# Designing a small binder for a TNase-like domain

A phenylalanine on one of the target's strands anchors this site, with a run of glutamates on one side and helices on the other. The target is a TNase-like domain-containing protein from Nostocales, and the binder is a 66-residue minibinder.

Target sequence: MPLSEDWTVASVADGDTITVKRDGETKKIRFCGIDAVEKQQKLGPQAKTYLQSLIDKGDGTVMVIPIEQDKYGRTVAEVFVKPRPGTPGYRSEEEIFLNGDMVRAGFARHYTRYSNNCPNKVVIEQSEQMAIASKAGVWNDPNAVPPWEFRKQKR

Starting binder: MEKRLDPIRVRTADGPVMAYKLDGLTLPIPEEISLVAVLEAVRGLDREAIRRRARERFGIESEEAR

This is the structural model for those sequences.
């Protein structure tokens, strides 16, 4: 039988990092294979708000599939939300893939350097192609820089 | 409205599968649908950016549209 994937979101730090709780256990989750805009970048607040809006569709419950631990003690994971029953446009067996949706919306990029272990890296890449094609989020800004470049410019 | 493919997971009798949601339609990612076919489903957007990215990331060359 599969183990329970369900956790309650305690906080959203930014577009690719959340804290979750279950039965007294707390985990810091880093979304596998993506790198969201930094808080100080142009769309930073919007990325955080958008992620919160996805989490809210499941009343604060997310499903977490852990992949590995990083050197900072975060659980690198693929994360899903099951919308409340009766949510328009979703069947009861359907769950939003948050890693992919953040990229499709243009609030995160496929972090190809670190996505090798992500089971659904192909979906993440396809989501980026769709974001580029639709000029979503950062792709509507010809001056946008990737978060990893932004961090280097800060030294 | 917009031809937007939202990534989802679908729980099935044989386990979870990844799919896209398109205007209420659930499109499982079948083996015969390539990245090129997915990009063509959003046709009318920035085709050159899509083709360049596909080539750079996956080595995929596209046929010219006629």
């Amino acid at each position: 039988m599969p183990l329970s994937e369900d956790w309650t979101v305690a906080s959203v730090a930014d577009g690719d990092t959340i804290t979750v709780k279950r039965d007294g256990e707390t985990k810091k989750i880093r979304f596998c294979g993506i790198d969201a805009v930094e808080k100080q970048q142009k769309l930073g607040p919007q990325a955080k708000t958008y992620l919160q809006s996805l989490i809210d569709k499941g009343d604060g419950t997310v499903m977490v599939i852990p992949i590995e631990q990083d050197k900072y003690g975060r659980t690198v994971a693929e994360v899903f939300v099951k919308p409340r029953p009766g949510t328009p446009g979703y069947r009861s067996e359907e769950e939003i893939f948050l890693n992919g949706d953040m990229v499709r919306a243009g609030f995160a990029r496929h972090y190809t350097r670190y996505s090798n272990n992500c089971p659904n890296k192909v979906v993440i890449e396809q989501s980026e192609q769709m974001a580029i094609a639709s000029k979503a989020g950062v792709w509507n800004d010809p001056n946008a820089v990737p978060p990893w470049e932004f961090r280097k410019q800060k030294r | 409205m917009e031809k937007r493919l939202d990534p989802i997971r679908v729980r099935t009798a044989d386990g979870p599968v990844m799919a896209y949601k398109l205007d209420g339609l659930t499109l499982p990612i079948p083996e015969e649908i390539s990245l090129v076919a997915v990009l063509e489903a959003v046709r009318g957007l920035d085709r050159e950016a899509i083709r360049r990215r596909a080539r750079e990331r996956f080595g995929i060359e596209s046929e010219e549209a006629r």

All structures and binding changes here are computed by a model, and none was measured in the lab. Each round mutates the parent, the best binder so far, which stays in place unless the variant outperforms it.

## The paired strands and their surroundings

Round 1: What does I8L+R9I+L35H do?

Prediction: Predicted affinity falls sharply, and the model cannot place the binder reliably. In the parent's first strand, Ile8 rests on target Glu94 and Glu95, while Arg9 pairs backbones with Glu95 and forms salt bridges to target Glu5 and Glu95. Isoleucine cannot supply that charge. Helical Leu35 also loses its aliphatic side chain, so the cause may be shared.

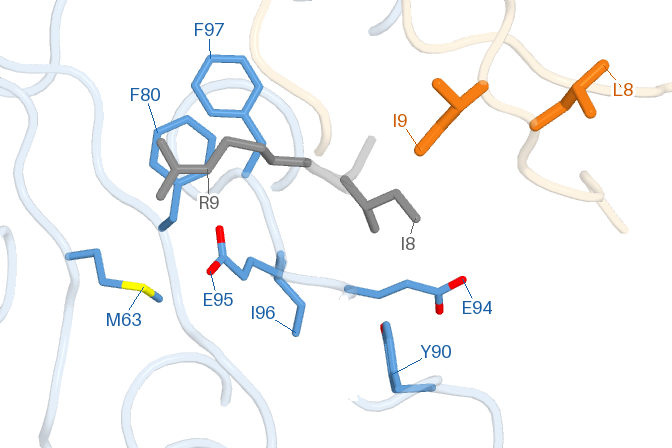
R9I and I8L, overlaid on the parent's pose near target Phe80, Glu94 and Glu95, with old side chains gray, new ones orange and target residues blue. Only one of the repeated predictions is pictured each time, with dashes for its possible hydrogen bonds; the text goes by what most predictions agree on, which may be fewer bonds.

Round 2: How does P7F+I8L+R11M fare?

Prediction: A large predicted loss, with no dependable pose. Binder Pro7 hydrogen-bonds through its backbone to target Phe97 and nestles against Gly100, Asp101 and Arg104, where phenylalanine may be too bulky. Methionine also removes binder Arg11's charge from the acidic strand.

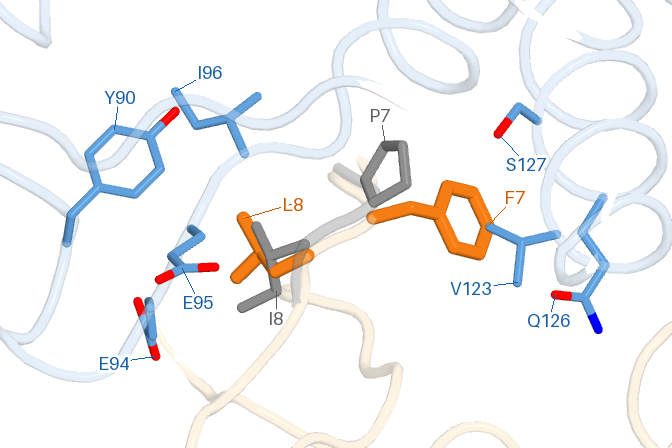
P7F and I8L with target Tyr90, Glu94, Ile96 and Val123.

Round 3: What follows from R4S+M18E+L45S?

Prediction: Predicted affinity is far lower, and the placement is uncertain. Met18, on the binder's second strand, lies against target Phe80, Phe97, Asn120 and Val123. A charge in this mostly hydrophobic patch is plausibly costly. Of the binder's loop residues, Arg4 touched target Arg104 and Leu45 had no lasting contact.

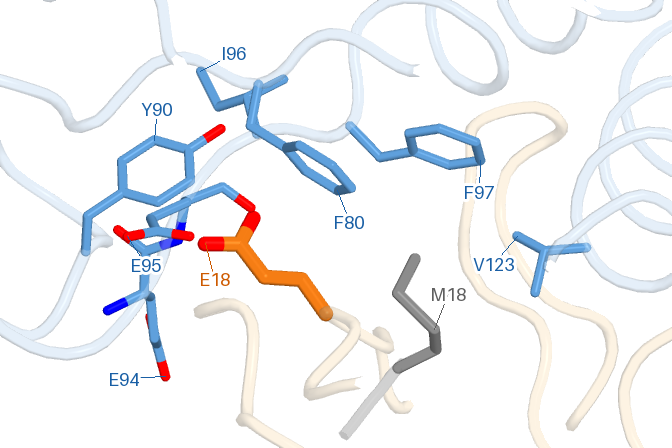
M18E, overlaid on the parent's pose near target Phe80, Phe97 and Val123.

## The outer helix and the edges of the interface

Round 4: What about L45M+R53K+R57E?

Prediction: A predicted gain, and this variant becomes the parent. Position 45, in a binder loop, and positions 53 and 57, in its second helix, make no steady target contact before or after. Elsewhere, binder Lys21 gains a hydrogen bond to the backbone of target Gly89 and rests on Tyr90, while binder Val36 meets target Gln129. Any effect is presumably indirect.

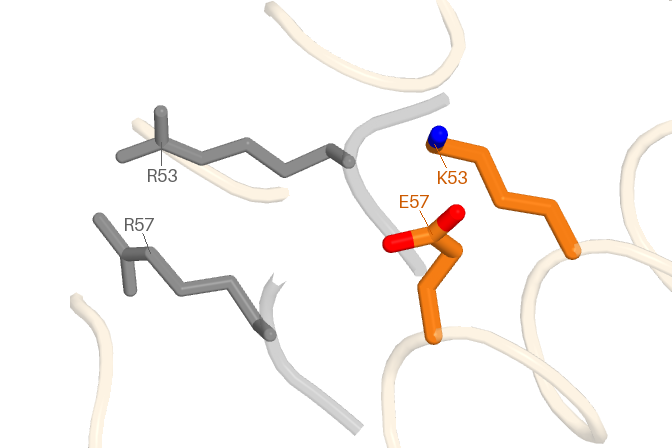
R57E and R53K, with the old binder overlaid on the new pose and no target residue near enough to draw.

Round 5: Where does E2Q+L5G+D6N land?

Prediction: It comes out behind in the prediction. At the start of the binder's first strand, Leu5 covered target Met130 and Asp6 formed a salt bridge with target Arg104. Glycine and asparagine only graze these partners, and binder position 2 loses its faint contact with target Ser134. Lost packing and charge pairing could both contribute.

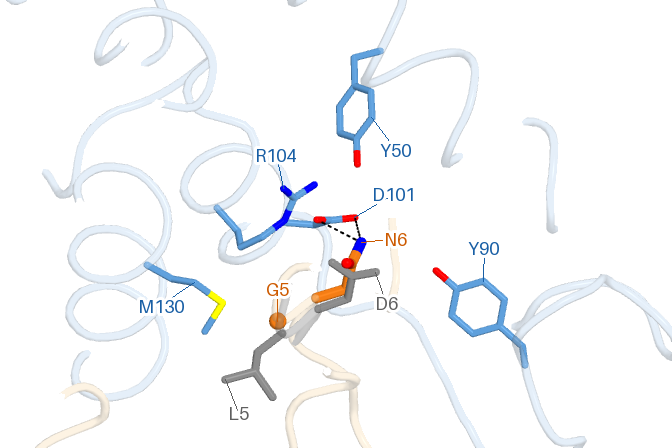
D6N and L5G with target Asp101, Arg104 and Met130.

Round 6: How does R4E+I8L+K21R change things?

Prediction: Predicted affinity drops steeply. Binder Glu4 removes a like-charge pairing with target Arg104 but hardly reaches it. Binder Leu8 shifts from target Glu95 toward Tyr90 and Ile96. On the binder's second strand, Arg21 keeps lysine's bonds to target Gly89 and Glu94 but leaves Tyr90. These shifts suggest a less snug fit.

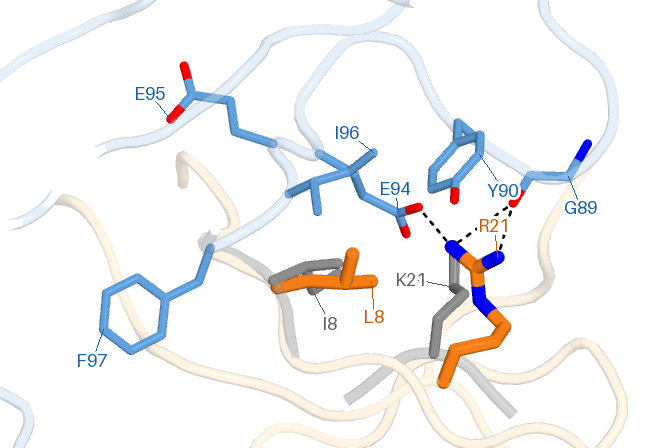
I8L and K21R with target Gly89, Tyr90, Glu94 and Ile96.

Round 7: What is the effect of L5I+K21R+E64D?

Prediction: The combination is predicted to be strongly deleterious. Binder Ile5 still covers target Met130, and binder Arg21 retains target Gly89, Tyr90 and Glu94. In the binder's tail, the shorter Asp64 loses a backbone hydrogen bond to target Arg91, and Ala65 leaves target Tyr90. Binder Arg9 and Arg11 also release target Glu5. These changes do not readily explain so large a loss.

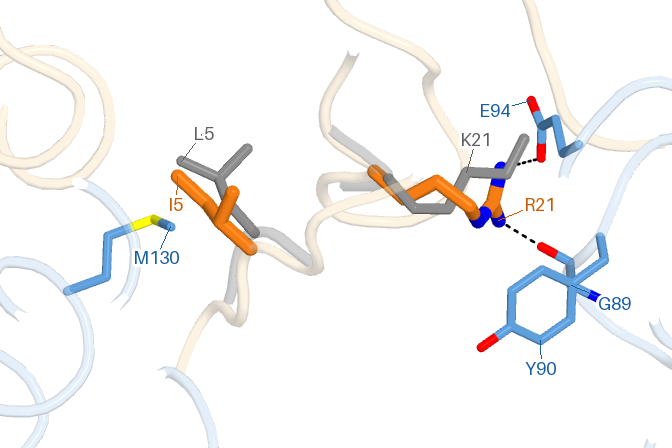
K21R and L5I with target Gly89, Tyr90, Glu94 and Met130.

Round 8: What comes of L35N+V36N+E63D?

Prediction: Predicted affinity is lower. In the binder's first helix, Leu35 rested on target Gln126 and Met130, and Val36 on Gln129 and Ala133. The asparagines reach only Gln129, suggesting that this helical surface prefers nonpolar partners. In the tail, Asp63 preserves the salt bridge to target Arg91.

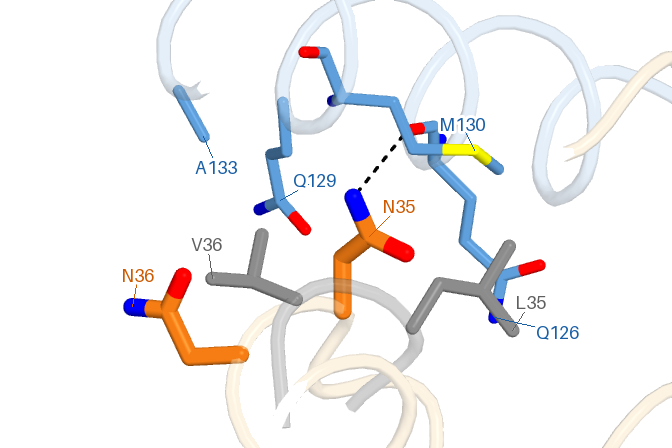
L35N and V36N with target Gln126, Gln129, Met130 and Ala133.

## The binder's sheet and the target's tyrosine loop

Round 9: How does L5F+P7E+Y20H perform?

Prediction: It falls far behind in the prediction, without a trustworthy pose. In the parent's arrangement, binder Glu7 would sit by target Asp101, inviting repulsion. Binder Leu5 and Tyr20 both touched target Met130, and Tyr20 also met Val123 and Gln126, so the new rings may disturb that packing too.

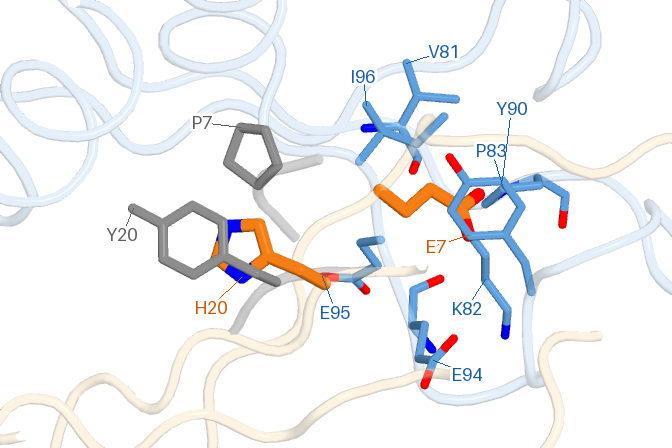
P7E and Y20H, overlaid on the parent's pose, with target Tyr90, Glu94 and Ile96.

Round 10: What happens with R11T+K21N+T26S?

Prediction: Predicted affinity rises, making this the new parent. Binder Thr11 gives up arginine's salt bridges to target Glu5 and Glu95 but keeps the backbone pairing with Glu93. Binder Asn21 holds target Gly89 and Tyr90, and exchanges a salt bridge with Glu94 for a hydrogen bond. On the third strand, Ser26 loses threonine's bond to target Glu94. Compact polar residues may fit this edge well, though no single mutation can be credited.

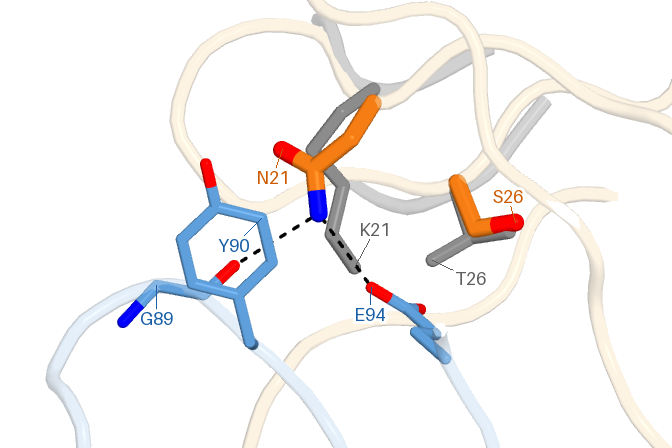
K21N and T26S with target Gly89, Tyr90 and Glu94.

Round 11: What does T11R+D23E+K53R bring?

Prediction: A predicted loss. Binder Arg11 restores the salt bridge to target Glu95 and keeps the backbone bond to Glu93, while binder positions 23 and 53 remain without steady contacts. The contacts do not explain the loss, but an added salt bridge is no guarantee of a predicted gain.

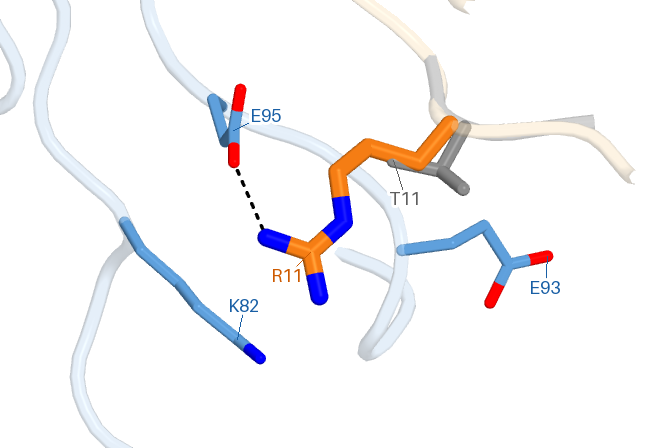
T11R with target Lys82, Glu93 and Glu95.

Round 12: How does R4F+R9H+E31Q turn out?

Prediction: Predicted affinity is much lower, with no reliable placement. Binder Arg9 lay on target Phe80, hydrogen-bonded to Ser4 and formed a salt bridge with Glu95. Histidine, shorter and mostly neutral, is unlikely to do all this. The loop mutations, at binder position 4 near target Arg104 and position 31 on target Val122, may also matter.

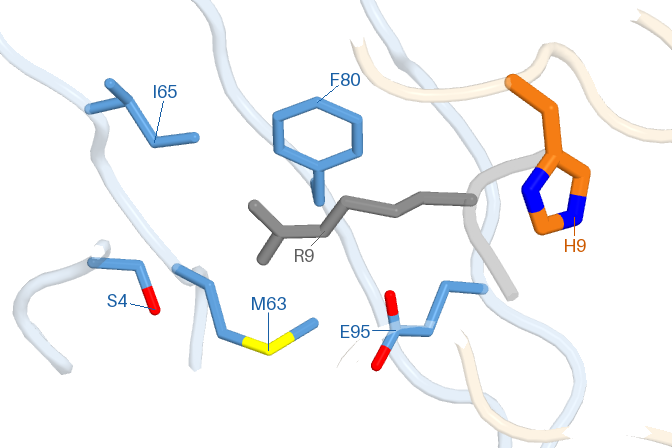
R9H with target Ser4, Phe80 and Glu95.

## The first strand and the tail

Round 13: What results from I8L+E64A+R66L?

Prediction: A large predicted loss, and the pose is unresolved. Binder Glu64 only brushed target Arg91, and binder Arg66 had no stable partner. Suspicion therefore falls on replacing Ile8, beside target Glu94 and Glu95, as its beta-branched side chain suits a strand. Leucine here has accompanied a large predicted loss each time, though never alone.

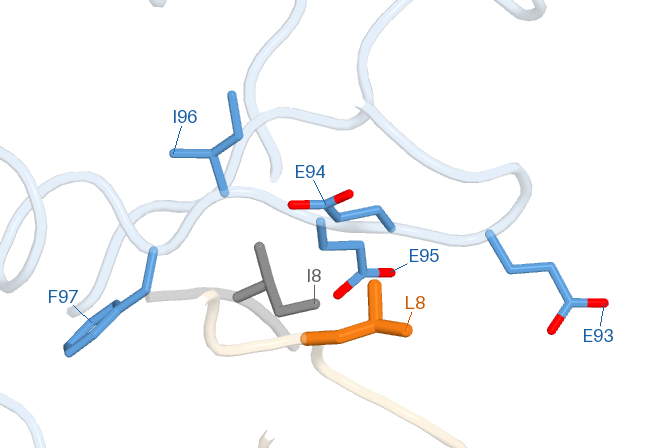
I8L with target Glu94, Glu95 and Ile96.

Round 14: Where does D6R+I8K+L35T leave the binder?

Prediction: Far behind in the prediction, with no convincing pose. Binder Asp6 hydrogen-bonded to target Tyr90, Ile8 rested on the acidic strand, and Leu35 covered target Gln126 and Met130. Positive charges might seem suited to target Asp101 and Glu94, but altered shape and packing may outweigh that attraction.

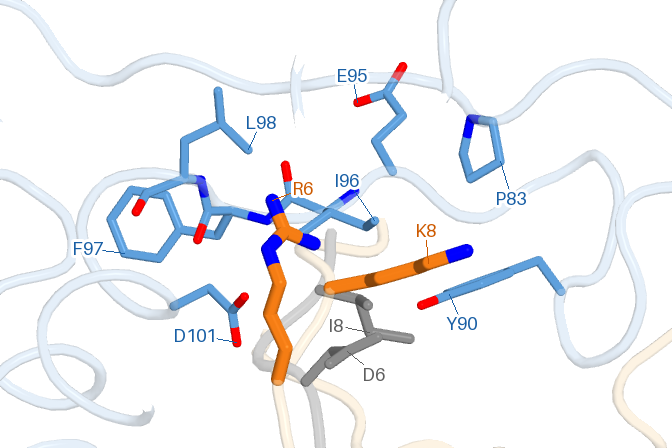
D6R and I8K, overlaid on the parent's pose near target Tyr90, Glu95 and Asp101.

Round 15: What does P16V+N21Q+E64L change?

Prediction: Predicted affinity falls. Binder Gln21 keeps the bond to target Gly89 but loses Tyr90 and Glu94, so its extra methylene may misplace the amide. Binder Val16, on the same strand, gains only a glancing contact with target Met1, and Leu64 skims target Arg91 as glutamate did.

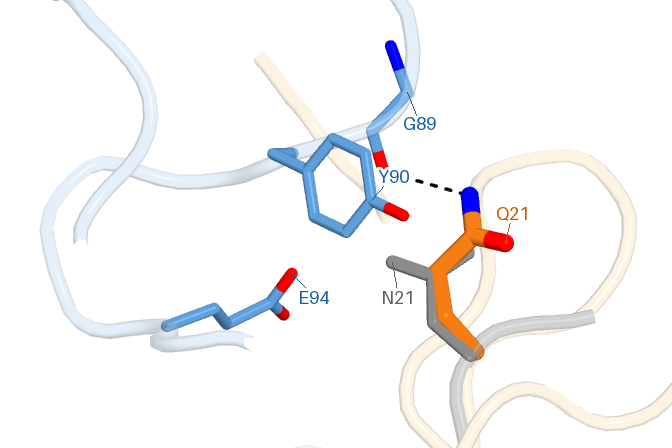
N21Q with target Gly89, Tyr90 and Glu94.

Round 16: How does P7N+E63K+R66M compare?

Prediction: It is predicted to be highly deleterious, and the binder's position is uncertain. Asparagine lacks the rigid ring that binder Pro7 set against target Phe97 and Gly100. Binder Lys63 could also repel target Arg91, which glutamate touched, while position 66 had no steady contact to lose.

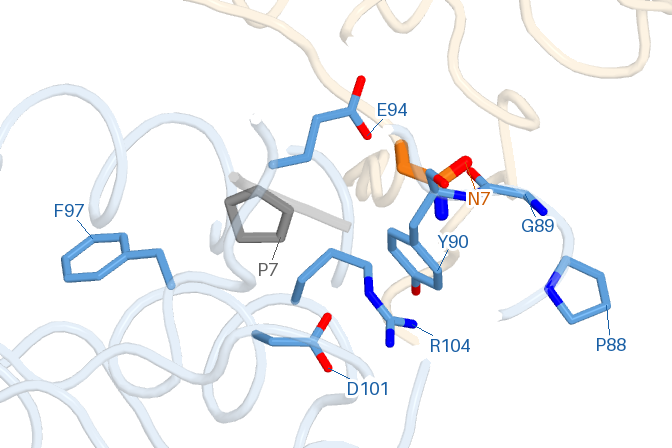
P7N, overlaid on the parent's pose near target Phe97, Asp101 and Arg104.

Round 17: What is the result of P7Y+T11R+G24T?

Prediction: Predicted affinity plunges, and no credible pose emerges. Tyrosine may crowd binder Pro7's place by target Phe97. Binder Arg11 has appeared in well-placed designs, so it is a weaker suspect, though G24T removes a flexible loop glycine near target Gly89.

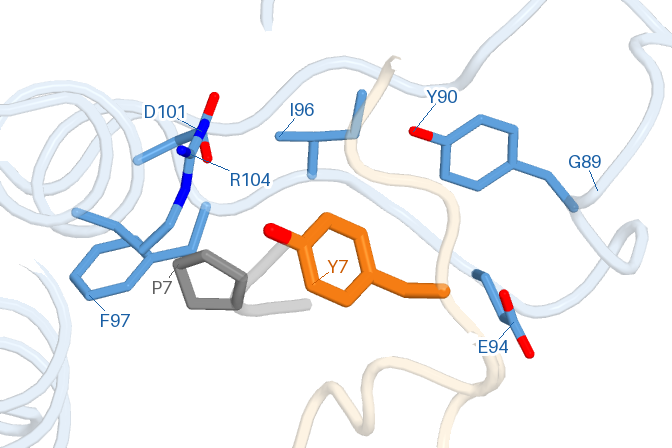
P7Y, overlaid on the parent's pose near target Tyr90, Phe97 and Asp101.

## What the target asks of a binder

The best design is the round 10 variant, carrying R11T+K21N+T26S+L45M+R53K+R57E. Its interface is modelled with confidence, and its predicted affinity is far higher than the starting binder's.

Final binder: MEKRLDPIRVTTADGPVMAYNLDGLSLPIPEEISLVAVLEAVRGMDREAIRRKAREEFGIESEEAR

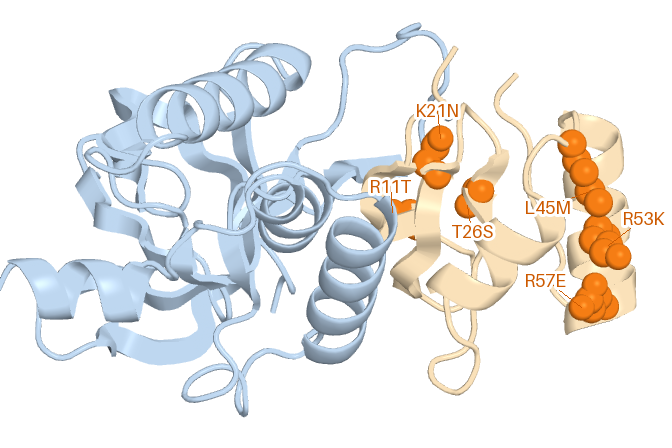
The final complex, with the target pale blue, the binder pale orange and side chains that differ from the start as orange spheres.

The predictions favor a binder strand that pairs with target Glu93, Glu95 and Phe97 through the backbones of Thr11, Arg9 and Pro7. They favor a compact, rigid proline at binder position 7, a beta-branched isoleucine at 8 and a long, positive arginine at 9. Around this strand, they favor nonpolar binder residues: Met18 against target Phe80, Phe97 and Val123, and Leu5, Leu35 and Val36 against the helix bearing target Met130. Short polar side chains suit the edges, with binder Asp6 bonding to target Tyr90 and binder Asn21 reaching target Gly89, Tyr90 and Glu94.

Because mutations always came in groups, these preferences are inferences. The predictions argue against replacing binder Pro7, Ile8 or Arg9, putting a charge at 18, making 35 and 36 polar, or substituting arginine or glutamine at 21. They also discourage adding positive charge simply because the target's strand is acidic.